Editing a helical minibinder against peptidyl-tRNA hydrolase

The binder covered one face of a helix in a bilaterian peptidyl-tRNA hydrolase, along with the neighboring strand and loops. Much of this helical surface is made of glycine, alanine and aliphatic residues, with charged and polar side chains around it. The structures described here were computed, and the effects on binding, however plausible, are predictions rather than measurements.

Target sequence: MVFVVNMELSMGPGKIAAQVGHAAIGLYQLMQEKPSQRDLLNQWDEQGAKKVVLQGSNTDQLLELHALALSLELPTYLVQDAGRTQVPAGSHTVLAIMGEEEIVNQVTGQLKLLN

Starting binder sequence: SMLALIMALVELLEAIHKTYRETGDSEKALQMIKDFADNGGLSEAELEDFEEFVEAAADLLQQVMTEEQIEEALEYIRRKRAEAAQ

Co-folded model of the target and the binder:
């Protein structure tokens, strides 16, 4: 499972971890609802539930990558931080993507790992 | 490192949810947070990040803990931060 973190938001490590947690759970629940995606999800979970965390530049990039993942029929989930009272325009925090490595790399292969 | 802490916190959240699915025990979930604060070897700055994590993940933690237990976890982390700052 690959995660793209919106670095423009300047989130601290604790908030990044929480938003990645939201993305993982949201994508897990979405994939459980579809029989074909459930098998892929179960295989990923049995293989150690590997997570790769990547740097996204900004909200526009997360939206573009989300749209590309959808067009490639990849399981995907885009987290929106509620922000409660004053959510800035583009409060999308983390994008999660699941799928075959070669296809996922078409979406995220140019991104740098989180350091 | 920052990434190492992030991945440890995500793994903790997964372990808490898995344990709750298996046991239904919210006190176990709270204890797992306290144990991480005690045994993780966290600096005061890393304990601050852990506190931020619990606050930001409160809605996910409410699936497996009461609001009172989440507040108890936060108070425990704050106490550990104060001890680490001395």
């Amino acid at each position: 499972m690959v995660f793209v973190v919106n670095m423009e938001l300047s989130m601290g490590p604790g908030k990044i971890a929480a938003q990645v947690g939201h993305a993982a759970i949201g994508l897990y629940q979405l994939m459980q609802e579809k029989p074909s995606q459930r098998d892929l999800l179960n295989q990923w979970d049995e293989q150690g539930a590997k997570k790769v965390v990547l740097q996204g530049s900004n909200t526009d990039q997360l939206l573009e990558l989300h749209a590309l993942a959808l067009s490639l029929e990849l399981p995907t989930y885009l987290v929106q931080d509620a922000g409660r009272t004053q959510v800035p325009a583009g409060s999308h925090t983390v994008l999660a993507i699941m799928g075959e490595e070669e296809i996922v790399n078409q979406v995220t292969g140019q991104l740098k790992l989180l350091n | 490192s920052m990434l190492a802490l992030i991945m440890a916190l995500v793994e903790l959240l997964e372990a808490i949810h898995k344990t709750y699915r298996e046991t239904g025990d919210s006190e176990k979930a709270l204890q797992m947070i306290k144990d991480f604060a005690d045994n993780g070897g966290l600096s005061e700055a890393e304990l601050e990040d852990f506190e931020e994590f619990v606050e930001a993940a409160a809605d996910l933690l409410q699936q497996v803990m009461t609001e009172e237990q989440i507040e108890e976890a936060l108070e425990y982390i704050r106490r550990k931060r104060a001890e680490a700052a001395q």

The 86-residue binder met the target with its first and third helices. Helix 1 ran from the target's Pro13 and Leu114, past Ala17 and Val20, to Gly21 and Ile25, and also reached Lys51 and Val53 on the strand. Helix 3 lay alongside it, over the target's Gly14, Lys15, Ala18 and His22. Each mutant carried one edit to the binder and was compared with the baseline, the best design up to that point.

Mutant 1. Ala56Ser: binding was predicted to hold steady versus the baseline. Ala56, on helix 3, rested against the target's Lys15. Serine kept that contact and used its hydroxyl to hydrogen bond with the target's Thr85. A polar group must shed water to form such a bond, which may explain why it brought no net benefit. Alanine was retained.

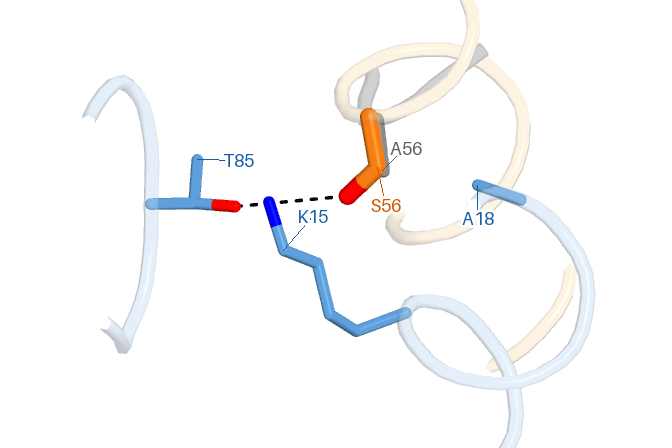
Ala56Ser near the target's Lys15, Ala18 and Thr85, with the old side chain in gray, the new one in orange and target residues in blue. Dashes in these pictures mark polar contacts in a single prediction; the discussion ignores those that don't recur across predictions.

Mutant 2. When Leu13Tyr was applied, binding was expected to remain much the same. Leucine and tyrosine both lay against the target's Gly21 and Ile25 from this position in helix 1. On helix 3, Glu52 gained contacts with the target's Gly12 and Lys15 backbone, and Asp59 reached its Arg84, while Leu60 lost touch with its Ile25. The site apparently had room for an aromatic ring but no preference for one, and leucine stayed.

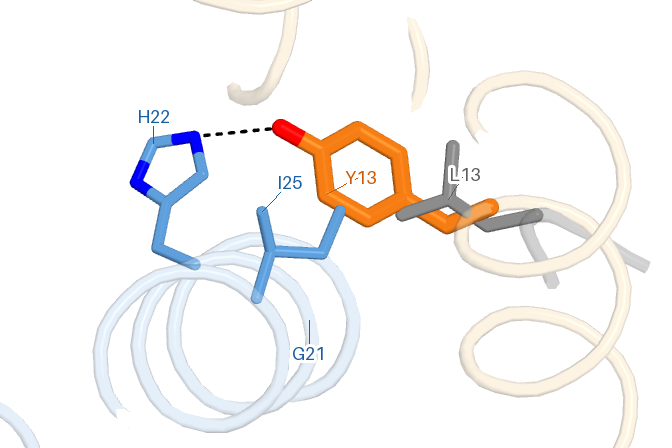
Leu13Tyr beside the target's Gly21, His22 and Ile25.

Mutant 3. Glu14Ala gave a predicted gain in affinity. Glu14, on helix 1, had formed a salt bridge with the target's Lys51, whereas alanine made no lasting contact. The binder's Glu11, one turn away, took over the bridge, and its Leu60 settled against the target's Gly21. Two nearby glutamates may have been more than the lysine could use, and alanine also favors a helix. This mutant became the baseline.

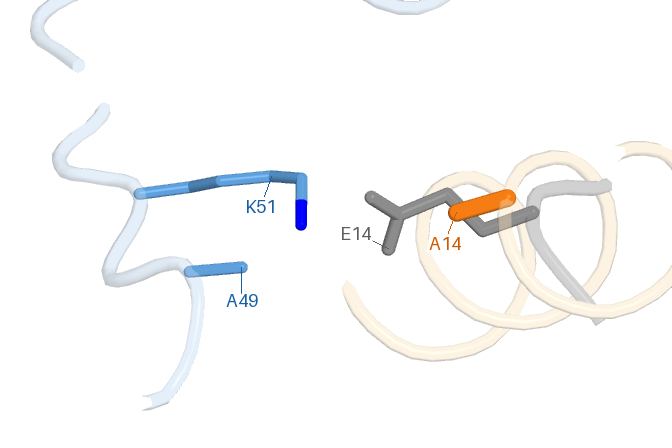
Glu14Ala near the target's Ala49 and Lys51.

Mutant 4. Met2Gln: modelled binding stayed level with the baseline. At the start of helix 1, methionine leaned on the target's Pro13, and glutamine, which is similar in length but polar, did the same. Elsewhere, the binder's Met7 met the target's Val53, and its Glu52 hydrogen bonded to the target's Gln86. This edge contact did not seem to require a hydrophobic side chain. The edit was not kept.

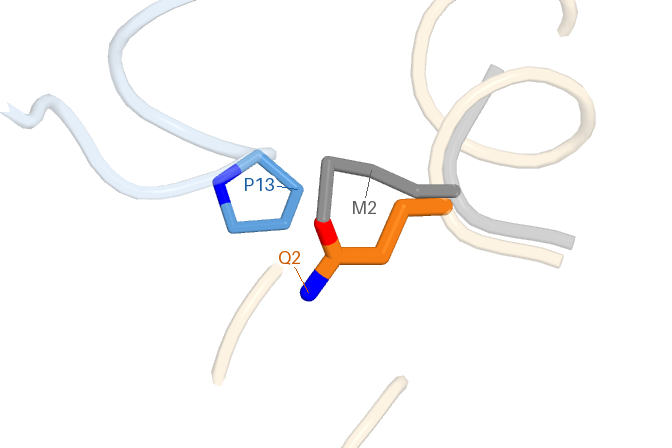
Met2Gln next to the target's Pro13.

Mutant 5. With Gln63Lys in place, the predicted strength of binding was essentially unchanged. Gln63, on helix 3, only grazed the target's Gln29 in this comparison, and lysine came no closer to engaging it. A charge at so peripheral a position can probably remain in water, costing little and contributing little. Glutamine was retained.

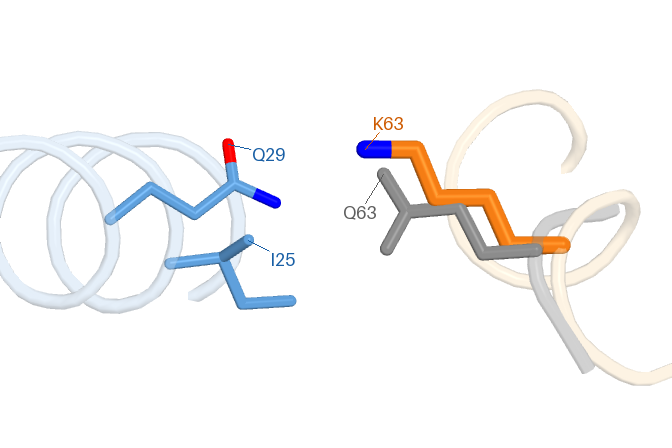
Gln63Lys near the target's Ile25 and Gln29.

Mutant 6. His17Phe raised the predicted affinity. Both rings sat against the target's Ile25 from helix 1, but phenylalanine lacks histidine's polar nitrogens and probably made a better partner for an aliphatic side chain. Along the same helix, Met7 gained contact with the target's Val53, Glu11 packed against its Lys51, and Arg21 hydrogen bonded to its Tyr28. On helix 3, Ala57 left the target's Ala18, and Asp59 lost its packing and hydrogen bond with the target's His22. The edit joined Glu14Ala in the new baseline.

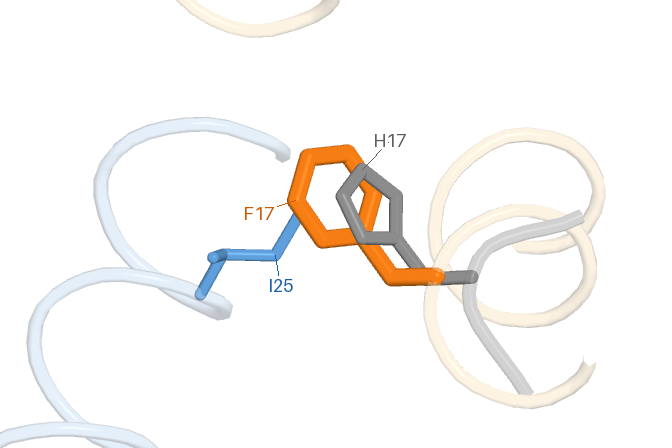
His17Phe against the target's Ile25.

Mutant 7. Ala56Ser, now made on the updated baseline, again left predicted binding about where it was. Serine touched the target's Lys15 as alanine had, this time without the hydrogen bond to Thr85. The outcome was the same with or without that bond, suggesting that it had mattered little. Alanine stayed.

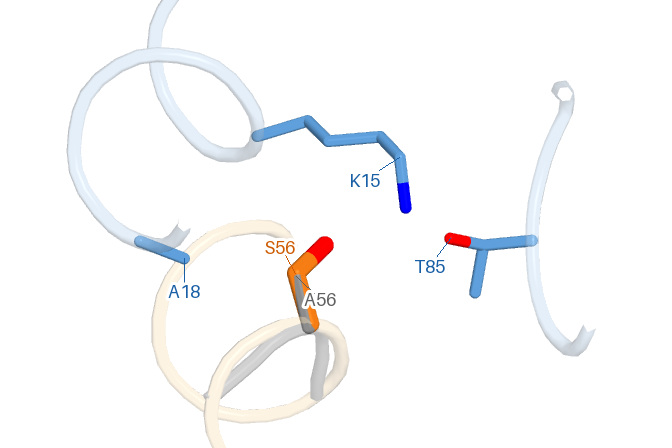
Ala56Ser with the target's Lys15, Ala18 and Thr85.

Mutant 8. When Glu11Asn was applied, binding was expected to persist at about the same strength. Glu11, on helix 1, both lay against the target's Lys51 and formed a salt bridge with it. The shorter, neutral asparagine offered a hydrogen bond instead. A polar partner thus appeared to serve this lysine about as well as a charged one. Glutamate was retained.

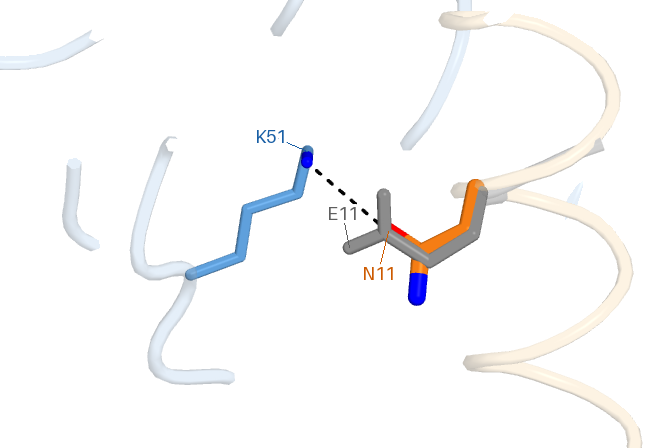
Glu11Asn beside the target's Lys51.

Mutant 9. Arg21Gln came out at parity in predicted affinity. The binder's Arg21, late in helix 1, had rested on the target's Tyr28 and hydrogen bonded to it. Glutamine, with less reach, merely brushed the target's Tyr28 and Gln32. The arginine's interactions, probably exposed to competing water, seemed to add little. The baseline was left as it was.

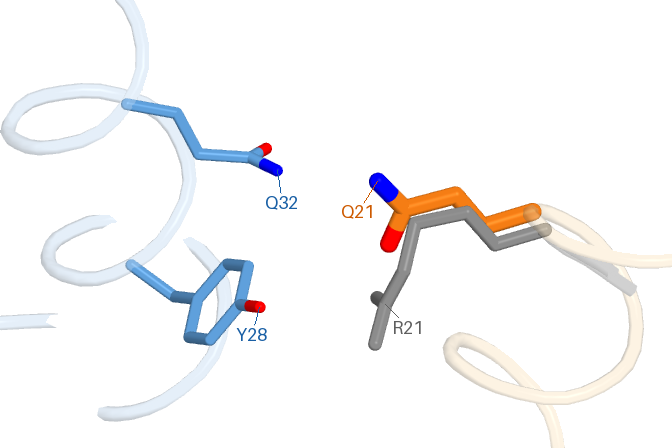
Arg21Gln near the target's Tyr28 and Gln32.

Mutant 10. Leu60Asn: computed binding held steady. Leu60, on helix 3, sat against the target's His22 and Ile25, and asparagine kept both contacts. Exchanging a hydrophobic side chain for an amide might have been costly, and the contacts alone do not explain why it was tolerated. Leucine stayed.

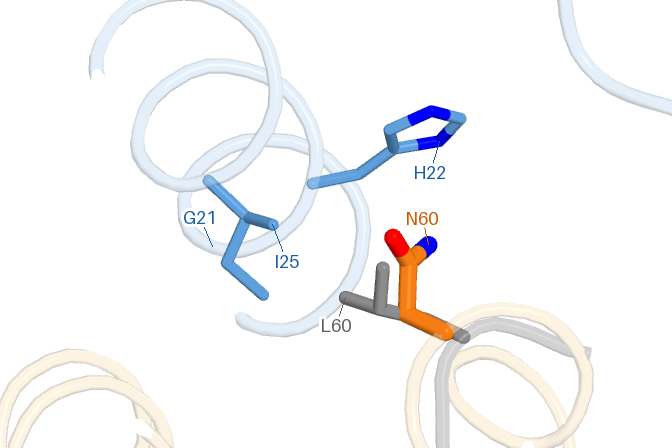
Leu60Asn beside the target's Gly21, His22 and Ile25.

Mutant 11. With Asp59Gly, the binder was expected to hold the target about as well as before. In the baseline, Asp59 on helix 3 lay against Arg84, in a target loop, and formed a salt bridge with it. Glycine, having no side chain, left only a glancing contact. Salt bridges to long, mobile side chains are often worth little in water, which may have been the case here. Aspartate was retained.

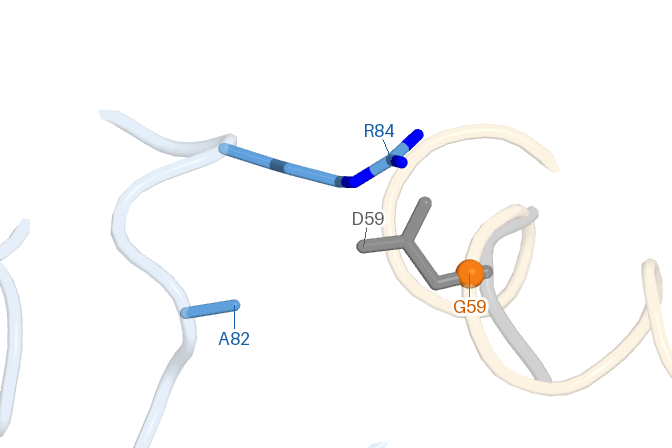
Asp59Gly near the target's Ala82 and Arg84.

Mutant 12. Val10Ile produced no clear change in predicted affinity. Val10, in the middle of helix 1, nestled among the target's Ala17, Val20 and Lys51, and isoleucine met the same residues. On helix 3, Ala57 and Leu60 picked up contacts with the target's Ala18 and Gly21, respectively. The site appeared to accept the extra carbon of a similar branched residue without rewarding it, so valine stayed.

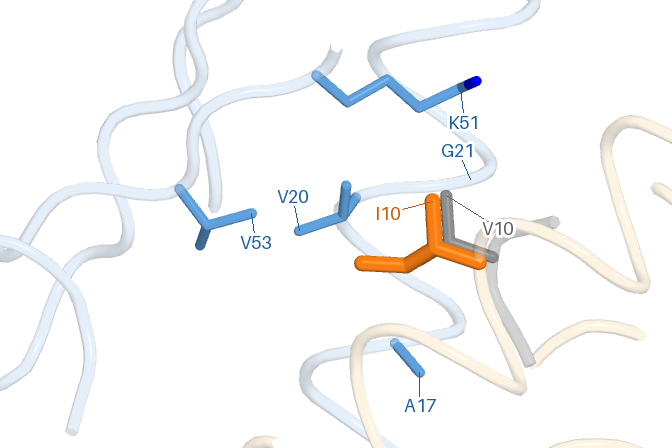
Val10Ile among the target's Ala17, Val20, Gly21, Lys51 and Val53.

Mutant 13. Leu3Phe: binding was predicted to match the baseline. Near the start of helix 1, Leu3 lay against Leu114 and Asn115 at the target's C-terminal end. Phenylalanine covered the same residues and found no new partner, so its added bulk may simply have faced solvent. The edit was not carried forward.

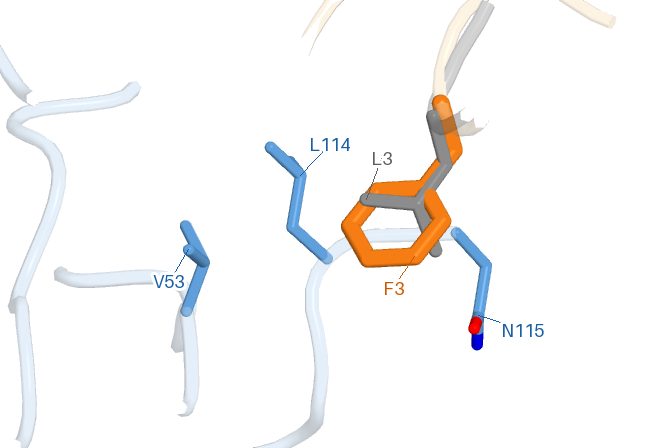
Leu3Phe near the target's Val53, Leu114 and Asn115.

Mutant 14. When Arg21Met was applied, modelled binding remained about the same. Methionine gave up both the hydrogen bond and the packing with the target's Tyr28 and formed no stable contact in their place. Together with the glutamine mutant, this suggested that the binder did not depend on position 21 for its hold. Arginine was retained.

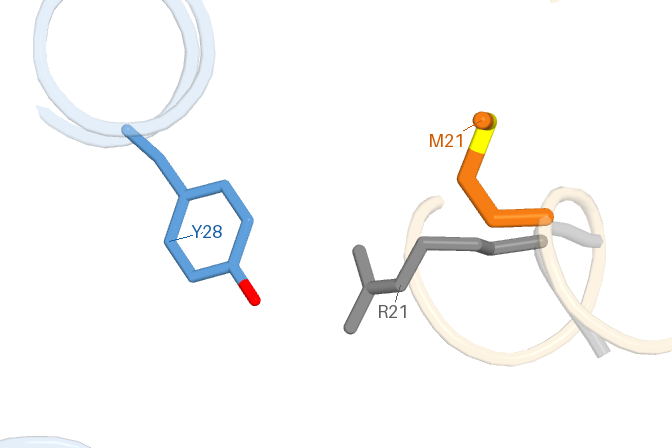
Arg21Met near the target's Tyr28.

Mutant 15. Leu13Lys caused a large loss in predicted affinity. Like leucine, lysine lay across the target's Gly21 and Ile25, and it added a hydrogen bond to the backbone of the target's Ala18. The binder's Glu52 also bonded to the backbone of the target's Gly14, but Glu11 lost its packing on the target's Lys51 and Gln63 lost a hydrogen bond to its Gln29. The likely problem was a charge pressed onto a nonpolar patch, where a backbone bond could not repay the loss of water. The edit was discarded.

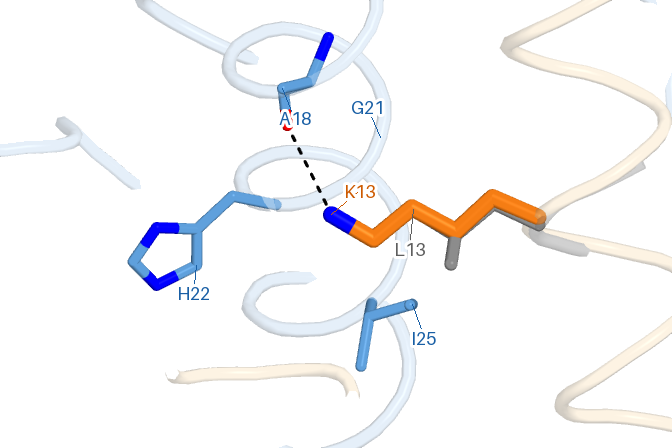
Leu13Lys beside the target's Ala18, Gly21, His22 and Ile25.

Mutant 16. Leu13Arg: predicted binding fell far below the baseline. Arginine kept leucine's contacts with the target's Gly21 and Ile25 and hydrogen bonded to the Gly21 backbone. The binder's Met7 moved against the target's Lys51 as Glu11 lost its packing there, and the binder's Arg21 let go of the target's Tyr28. Since bulky tyrosine had been tolerated at this position, charge was a more likely cause than size for both lysine and arginine. Leucine stayed.

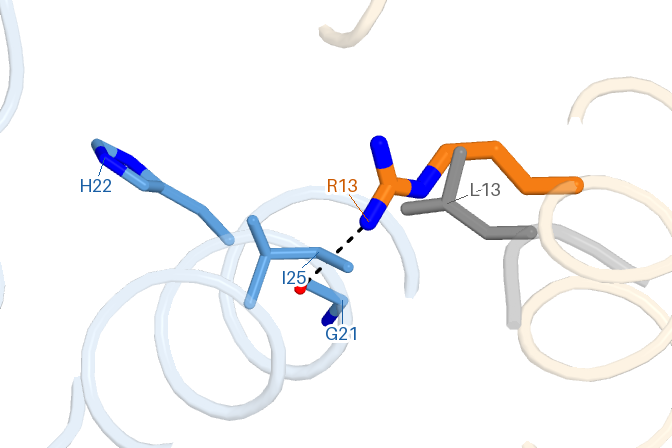
Leu13Arg beside the target's Gly21, His22 and Ile25.

The best design overall carried Glu14Ala and His17Phe. It was predicted to bind better than the starting design, and its interface was modelled with confidence.

Final binder sequence: SMLALIMALVELLAAIFKTYRETGDSEKALQMIKDFADNGGLSEAELEDFEEFVEAAADLLQQVMTEEQIEEALEYIRRKRAEAAQ

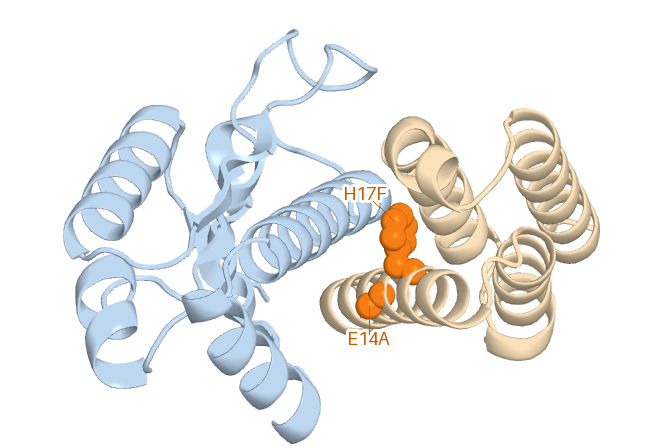
The final complex, with the target in pale blue, the binder in pale orange and the side chains that differ from the start as orange spheres.

For this target, the predictions favored an uncharged, largely hydrophobic cover over the helical face that runs from Pro13 to Ile25. The clearest preferences lay over the target's Gly21 and Ile25, where binder position 13 took leucine or tyrosine and position 17 did better with phenylalanine than histidine. Binder position 10 suited valine or isoleucine against the target's Ala17 and Val20. The binder's Ile6, Leu9 and Phe53 completed the modelled core around the target's Ala17, although they were never edited and their importance was untested.

Near the target's Lys51, the predictions favored alanine over glutamate at binder position 14, with either glutamate or asparagine at position 11. Binder positions 2, 3, 21, 56, 59, 60 and 63 tolerated the substitutions tried, and making or breaking polar contacts at the rim generally had little predicted effect. The main thing to avoid was a positive charge at binder position 13, even one that could hydrogen bond to the target's backbone.